Engineer: The target is a SpoIIAA-like protein from Ekhidna, possibly a single domain of it: MQGLYTEIHNEKEIVVIDYSIVPHELEFDLMKYSLEYITKYERTSALVLEIISRVKLKQEILDYFPQYFDEIKGHVKRWGSVGFGKLIFKEMIDTKLITPRPGENRNIDWFETKEEALEFLIQDYQ

The starting binder is this nanobody: ELQLVESGGGLVQAGGSLTVSCAASGFTLSLYVMGWSRQAPGKERELVAAIADDGSTSYADTVKGRFTISRDNAKNTLYLQMNSLKPEDTAMYYCAKFDFSARGLRIYWGQGTQVTVSG

This is the structural model for those sequences.
Amino acid sequence: MQGLYTEIHNEKEIVVIDYSIVPHELEFDLMKYSLEYITKYERTSALVLEIISRVKLKQEILDYFPQYFDEIKGHVKRWGSVGFGKLIFKEMIDTKLITPRPGENRNIDWFETKEEALEFLIQDYQ
Amino acid sequence: ELQLVESGGGLVQAGGSLTVSCAASGFTLSLYVMGWSRQAPGKERELVAAIADDGSTSYADTVKGRFTISRDNAKNTLYLQMNSLKPEDTAMYYCAKFDFSARGLRIYWGQGTQVTVSG
């Protein structure tokens, strides 16, 4: 599906969810497809890069988000988001809509650049 | 009981400046992520600026460096200072309150204030 692809960085497979390259009307379809795709990964195995170029505030996406995150999180080793949305990300953590692992083993975070997010995603486990 | 009332919109020439305001009532503005969104004719509504409870700010790339979000907690009022305005900034501007919980995100909107940039 347009907007979901894989890249290899430092011999690691990164699942990319790129909202910046899809038409606005396909953003919810991409979200649903990413859930189907990533839930096929083994528990705690997926490395995910999410690219957000703009925030389009569709109620259907907002209504789906709690179920989406609840179903997908068990399959994700690390999730890095990039783009406009840092304050939304912070609020999701503060309200426990997203519950990352604490401390230096944090597995879900937001970044200003793709390069920063990739460094986070490919780091070796401690 | 919850109200968001935008004001300060108007007609301005390209390159000009304008500040829009959002008076909040029924809740304490500084306890929530607040934002400004805009909707141009025939376009989807998009978030352009946000300010968190701790005062940190974020901006869409299309307005970064030109727009400044701020608040006055004593007046329970949110502001958007817009400088170097371009015709593509023409839109209805909406104040937004973001209300997150473990069960989802709910967004509360004002009625909007029209900003028109000529030239």

How does it sit on the target?

Analyst: All the structures and binding effects here are computed, not measured. Numbering is sequential along each chain and follows no antibody scheme.

In the binder's CDR3, F98 rests on target I88, F100 lies across target I88, E91, M92 and T95, and L105 and I107 meet target L62. In CDR2, A52 and S58 touch target L87, with S58 also reaching target F84. V33 of CDR1 sits against target E91.

The framework takes part too. E44 hydrogen-bonds to target H24, and W109 leans on target L57. L47 contacts target V55 and F84, sharing a backbone hydrogen bond with the former.

Engineer: With that as the parent, what does the binder swap F98→Y do?

Analyst: The design is predicted to bind more weakly. F98 lies against target I88, while the tyrosine version has no reliable pose. The added hydroxyl may be hard to accommodate beside a nonpolar side chain.

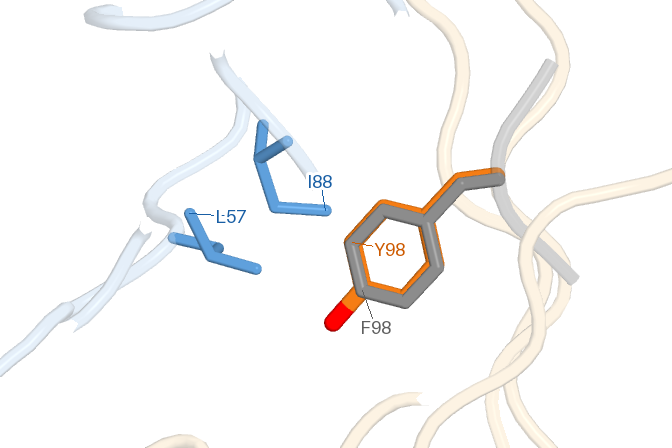
F98→Y near target L57 and I88, with the old side chain gray, the new one orange and target residues blue. These views use one predicted model apiece and draw its polar contacts as dashes; only those that persist from model to model count as bonds in the text.

Engineer: What about S58→R with G104→R?

Analyst: Weaker binding is predicted. In the parent, S58 contacts target F84 and L87, and G104 in CDR3 grazes target L97. With two long, positive side chains there, the binder cannot be placed with confidence, and either swap could be responsible.

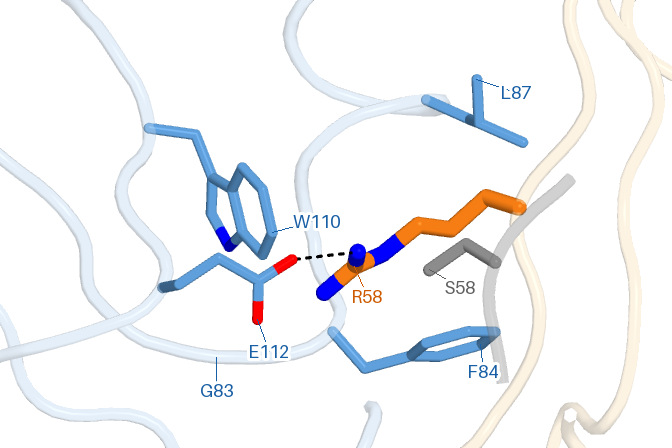
S58→R with target G83, F84, L87, W110 and E112.

Engineer: And F98→P?

Analyst: It is predicted to bind more weakly. Proline removes the ring that meets target I88 and constrains the backbone. No dependable pose shows which matters, but alongside the tyrosine result it suggests a preference for a nonpolar ring.

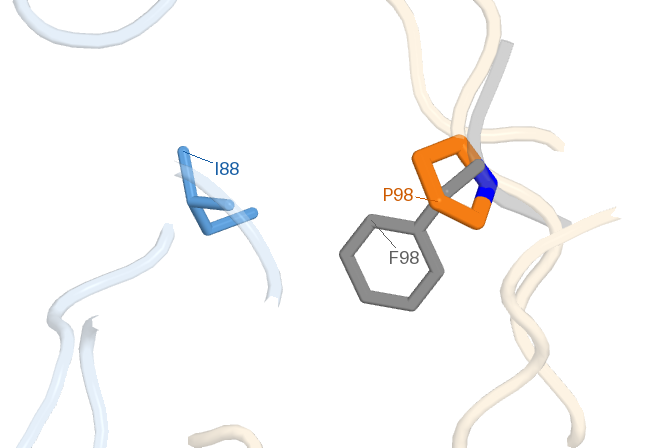
F98→P beside target I88.

Engineer: How does S58→E with A102→P fare?

Analyst: This design is predicted to bind far more tightly and becomes the parent. Where serine only touched target F84 and L87, E58 lies along target F84 through L87 and hydrogen-bonds to the backbone of G85, K86 and L87. A target loop runs into a helix there, and the free backbone NH groups at a helix's start generally suit a carboxylate.

P102 in CDR3 only skims target T95 and L97, as alanine did, plus K96. The contacts point to E58, though the swaps are not separated.

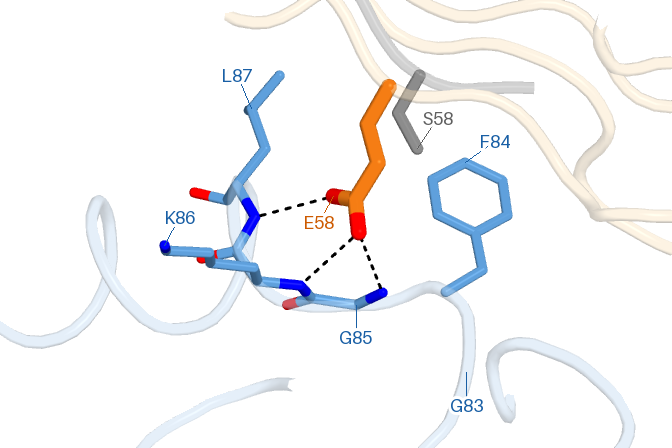
S58→E with target G83, F84, G85, K86 and L87.

Engineer: From that parent, what happens with E58→A and R106→D?

Analyst: Predicted binding is far weaker. Alanine cannot make the glutamate's hydrogen bonds, and no convincing pose emerges. R106 in CDR3 only brushes target Q59, so losing E58 seems the likelier cause, although the charge reversal may contribute.

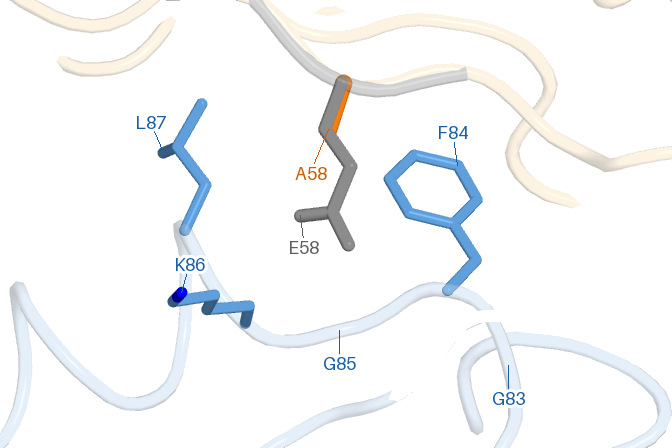
E58→A laid onto the parent's pose, with target G83 through L87.

Engineer: What do D53→G and S101→T do together?

Analyst: The design is predicted to bind about as tightly as the parent, which stays. Glycine removes a CDR2 negative charge close to the negative target E91, but makes no steady contact itself. In CDR3, T101 just grazes target T95 and L97, like the serine.

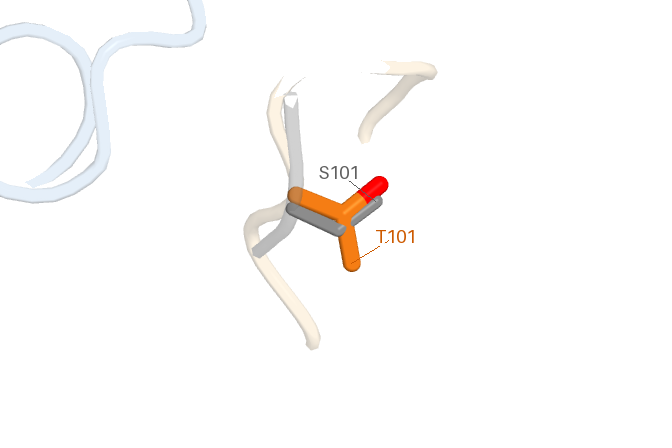
S101→T, with no target residue near enough to draw.

Engineer: And F100→K?

Analyst: It is predicted to bind more weakly. The ring covered target I88, E91, M92 and T95, whereas lysine touches target T95 and L97 and hydrogen-bonds to the T95 backbone.

Binder L105 shifts from target L62 to M92 and L97, binder I107 gains a backbone hydrogen bond to target Q59, and binder D53 no longer sits near target E91. Apparently these changes do not make up for the ring's nonpolar cover.

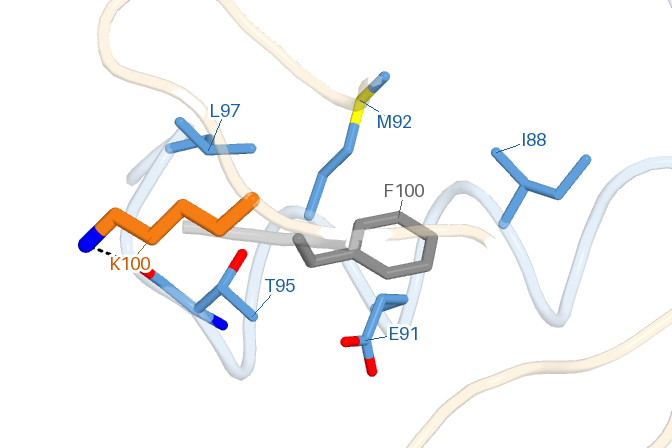
F100→K with target I88, E91, M92, T95 and L97.

Engineer: What comes of I51→L with S101→D?

Analyst: Predicted binding is essentially unchanged, so neither swap is kept. Before and after, position 51 in CDR2 hardly reaches target L87, and position 101 hardly reaches target T95 and L97. Such marginal contact may explain the tolerance.

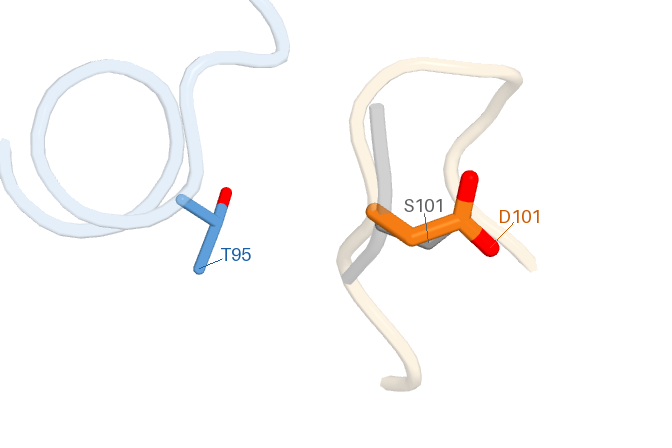
S101→D near target T95.

Engineer: How about F100→N?

Analyst: This one is predicted to bind far more weakly. The small, polar asparagine keeps only glancing contact with target E91 and M92. Binder L47 picks up target I88 and binder D53 is no longer close to target E91, but that seems poor compensation. Lysine may cost less because its longer chain finds other contacts.

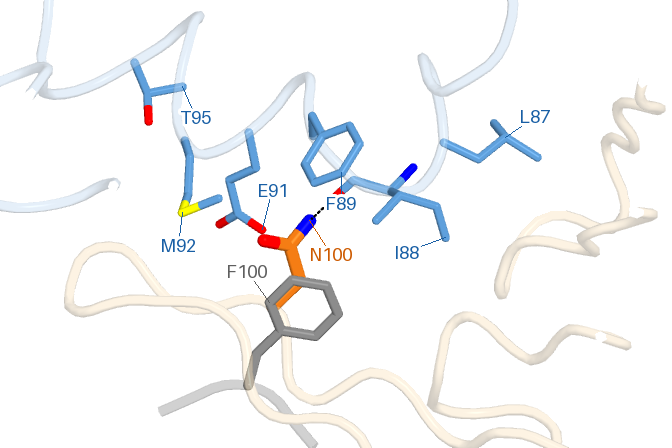
F100→N with target L87, I88, F89, E91, M92 and T95.

Engineer: And E58→A with P102→A?

Analyst: Far weaker binding is predicted, with no trustworthy pose. Position 102, at the fringe near target T95, K96 and L97, returns to its starting residue, while position 58 loses the carboxylate that holds the target backbone. Both A58 designs fall well behind, with or without the proline, which again implicates E58.

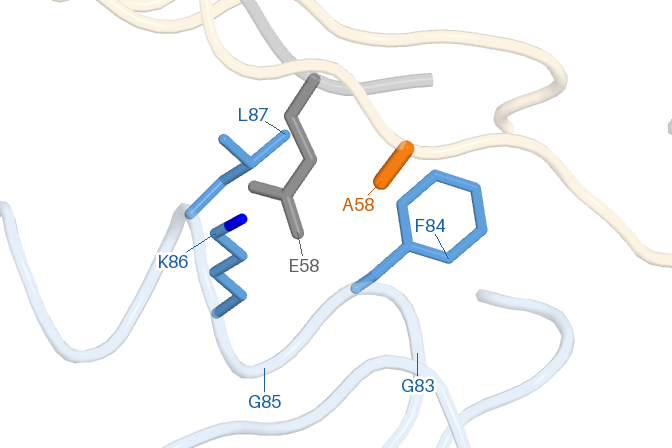
E58→A beside target G83 through L87.

Engineer: What about E58→W with P102→Y?

Analyst: The pair is predicted to bind far more weakly. Its placement is uncertain, so the new contacts are unknown. Tryptophan cannot accept hydrogen bonds from the target backbone as glutamate can, and tyrosine adds bulk where proline made only light contact.

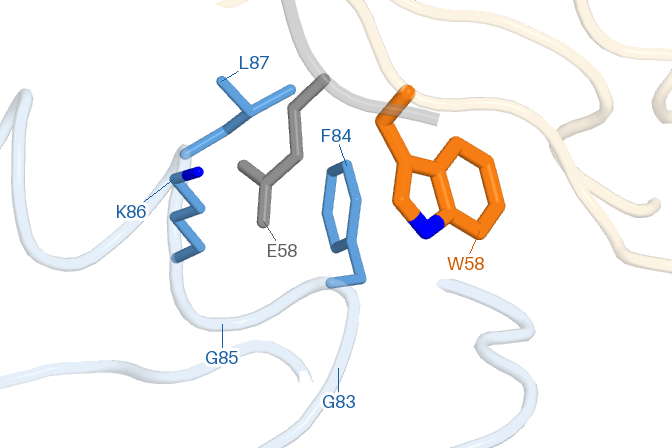
E58→W with target G83 through L87.

Engineer: How does A50→Y with R106→N compare?

Analyst: Binding is expected to be far weaker. A50 in CDR2 sits against target F84, where a tyrosine may not fit, while R106 only skims target Q59. With two swaps and no settled pose, crowding remains an inference.

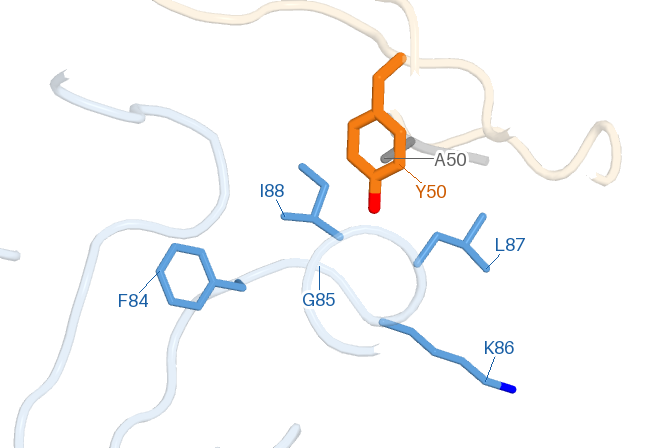
A50→Y with target F84, G85, K86, L87 and I88.

Engineer: And E58→T with R106→N?

Analyst: It is predicted to bind far more weakly. T58 touches only target L87 and makes none of the backbone hydrogen bonds, probably because it is short and uncharged. N106 gains a hydrogen bond to target Q59, which does not rescue the design.

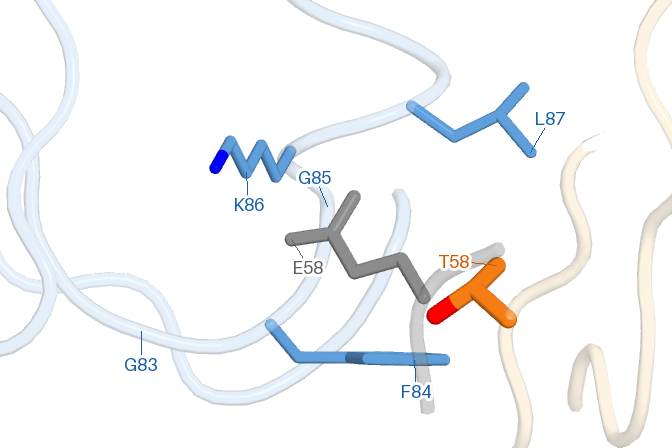
E58→T beside target G83 through L87.

Engineer: What does D53→S with E58→F give?

Analyst: Much weaker predicted binding. S53 removes the like charge near target E91 without forming a lasting contact. F58 rests on target G85 and L87 but loses the hydrogen bonds, and binder A60 loses contact with target F84. Nonpolar bulk seems no substitute for the carboxylate.

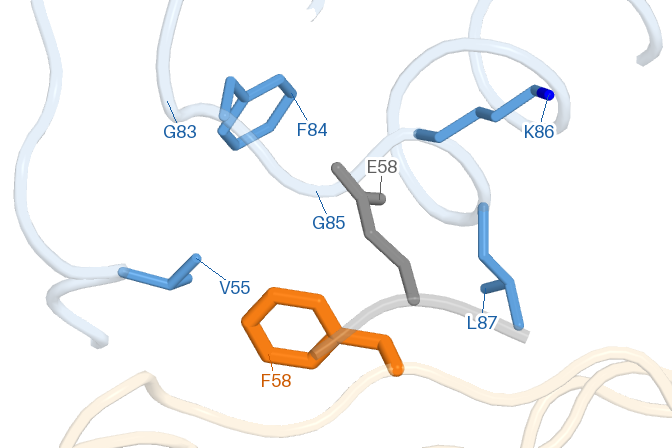
E58→F with target V55 and G83 through L87.

Engineer: What about I107→N?

Analyst: That swap alone is predicted to make binding far weaker. I107 meets target L62, one aliphatic side chain against another. The asparagine design has no clear pose, plausibly because a polar amide cannot sustain that hydrophobic contact.

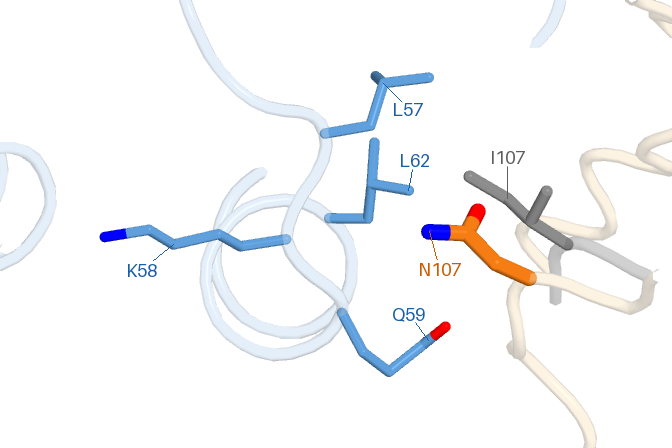
I107→N with target L57, K58, Q59 and L62.

Engineer: And A52→F with R106→S?

Analyst: The design is predicted to bind far more weakly and cannot be reliably positioned. A52 lies directly against target L87, so a phenyl ring may crowd it. R106 has only slight contact with target Q59, but its swap could share the blame.

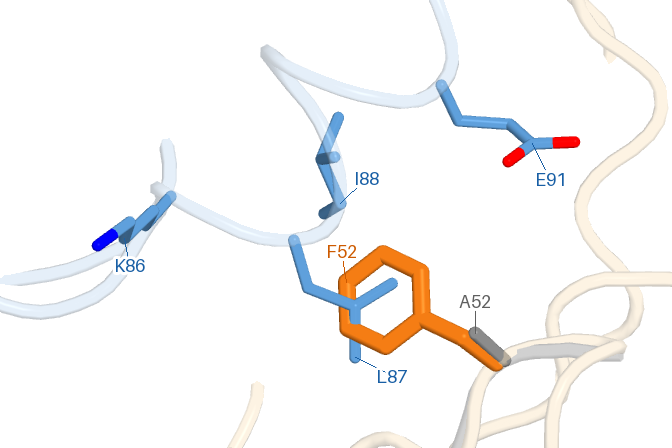
A52→F laid onto the parent's pose, with target K86, L87, I88 and E91.

Engineer: How does D53→K fare?

Analyst: It is predicted to bind more tightly and becomes the parent. Aspartate put a like charge beside target E91, whereas lysine forms a salt bridge with it. Binder R45 also gains contact with target L57, and binder I107 a backbone hydrogen bond to target Q59. Since the design containing G53 is about level with its parent, adding attraction seems to matter more than removing repulsion.

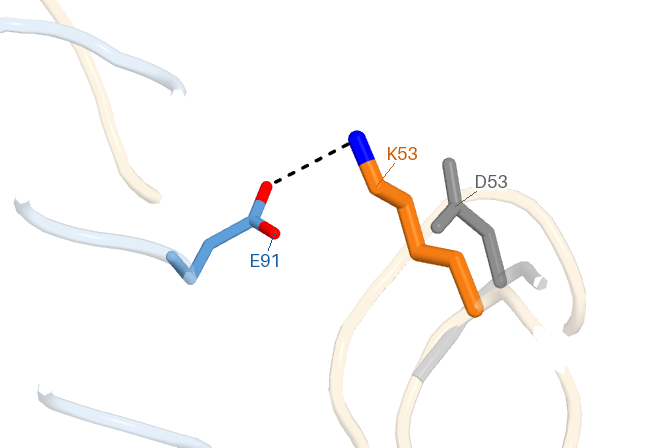
D53→K beside target E91.

Engineer: Which design ranks highest overall?

Analyst: The one carrying D53→K, S58→E and A102→P. It has a confidently modelled interface and is predicted to bind far more tightly than the start: ELQLVESGGGLVQAGGSLTVSCAASGFTLSLYVMGWSRQAPGKERELVAAIAKDGSTEYADTVKGRFTISRDNAKNTLYLQMNSLKPEDTAMYYCAKFDFSPRGLRIYWGQGTQVTVSG

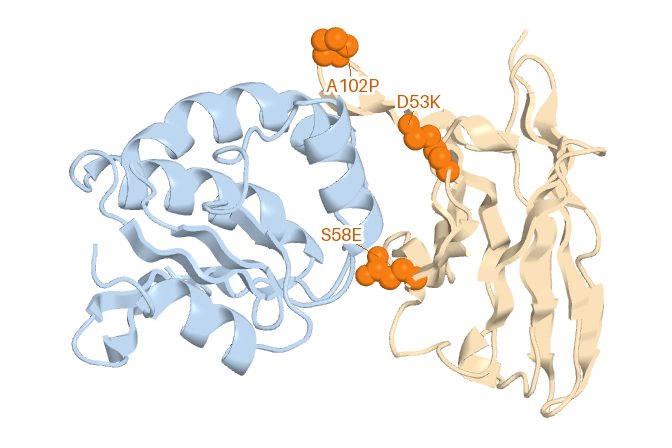
The whole final complex, with the target pale blue, the binder pale orange and the side chains changed from the start as orange spheres.

Engineer: So what does this target want from a binder?

Analyst: The predictions favor glutamate at binder position 58, hydrogen-bonding to the backbone of target G85, K86 and L87. Every swap there comes paired with another, but all designs that give up E58 fall far behind. They also favor lysine at 53, opposite target E91, and nonpolar side chains in CDR3: F98 on target I88, F100 across target I88, E91, M92 and T95, and I107 on target L57 and L62.

They disfavor polar replacements at those three CDR3 positions, proline at 98 and, less certainly, large rings in place of the binder's A50 and A52. Binder positions 51 and 101 appear to tolerate the swaps seen, and P102 is carried along without separate evidence that it helps.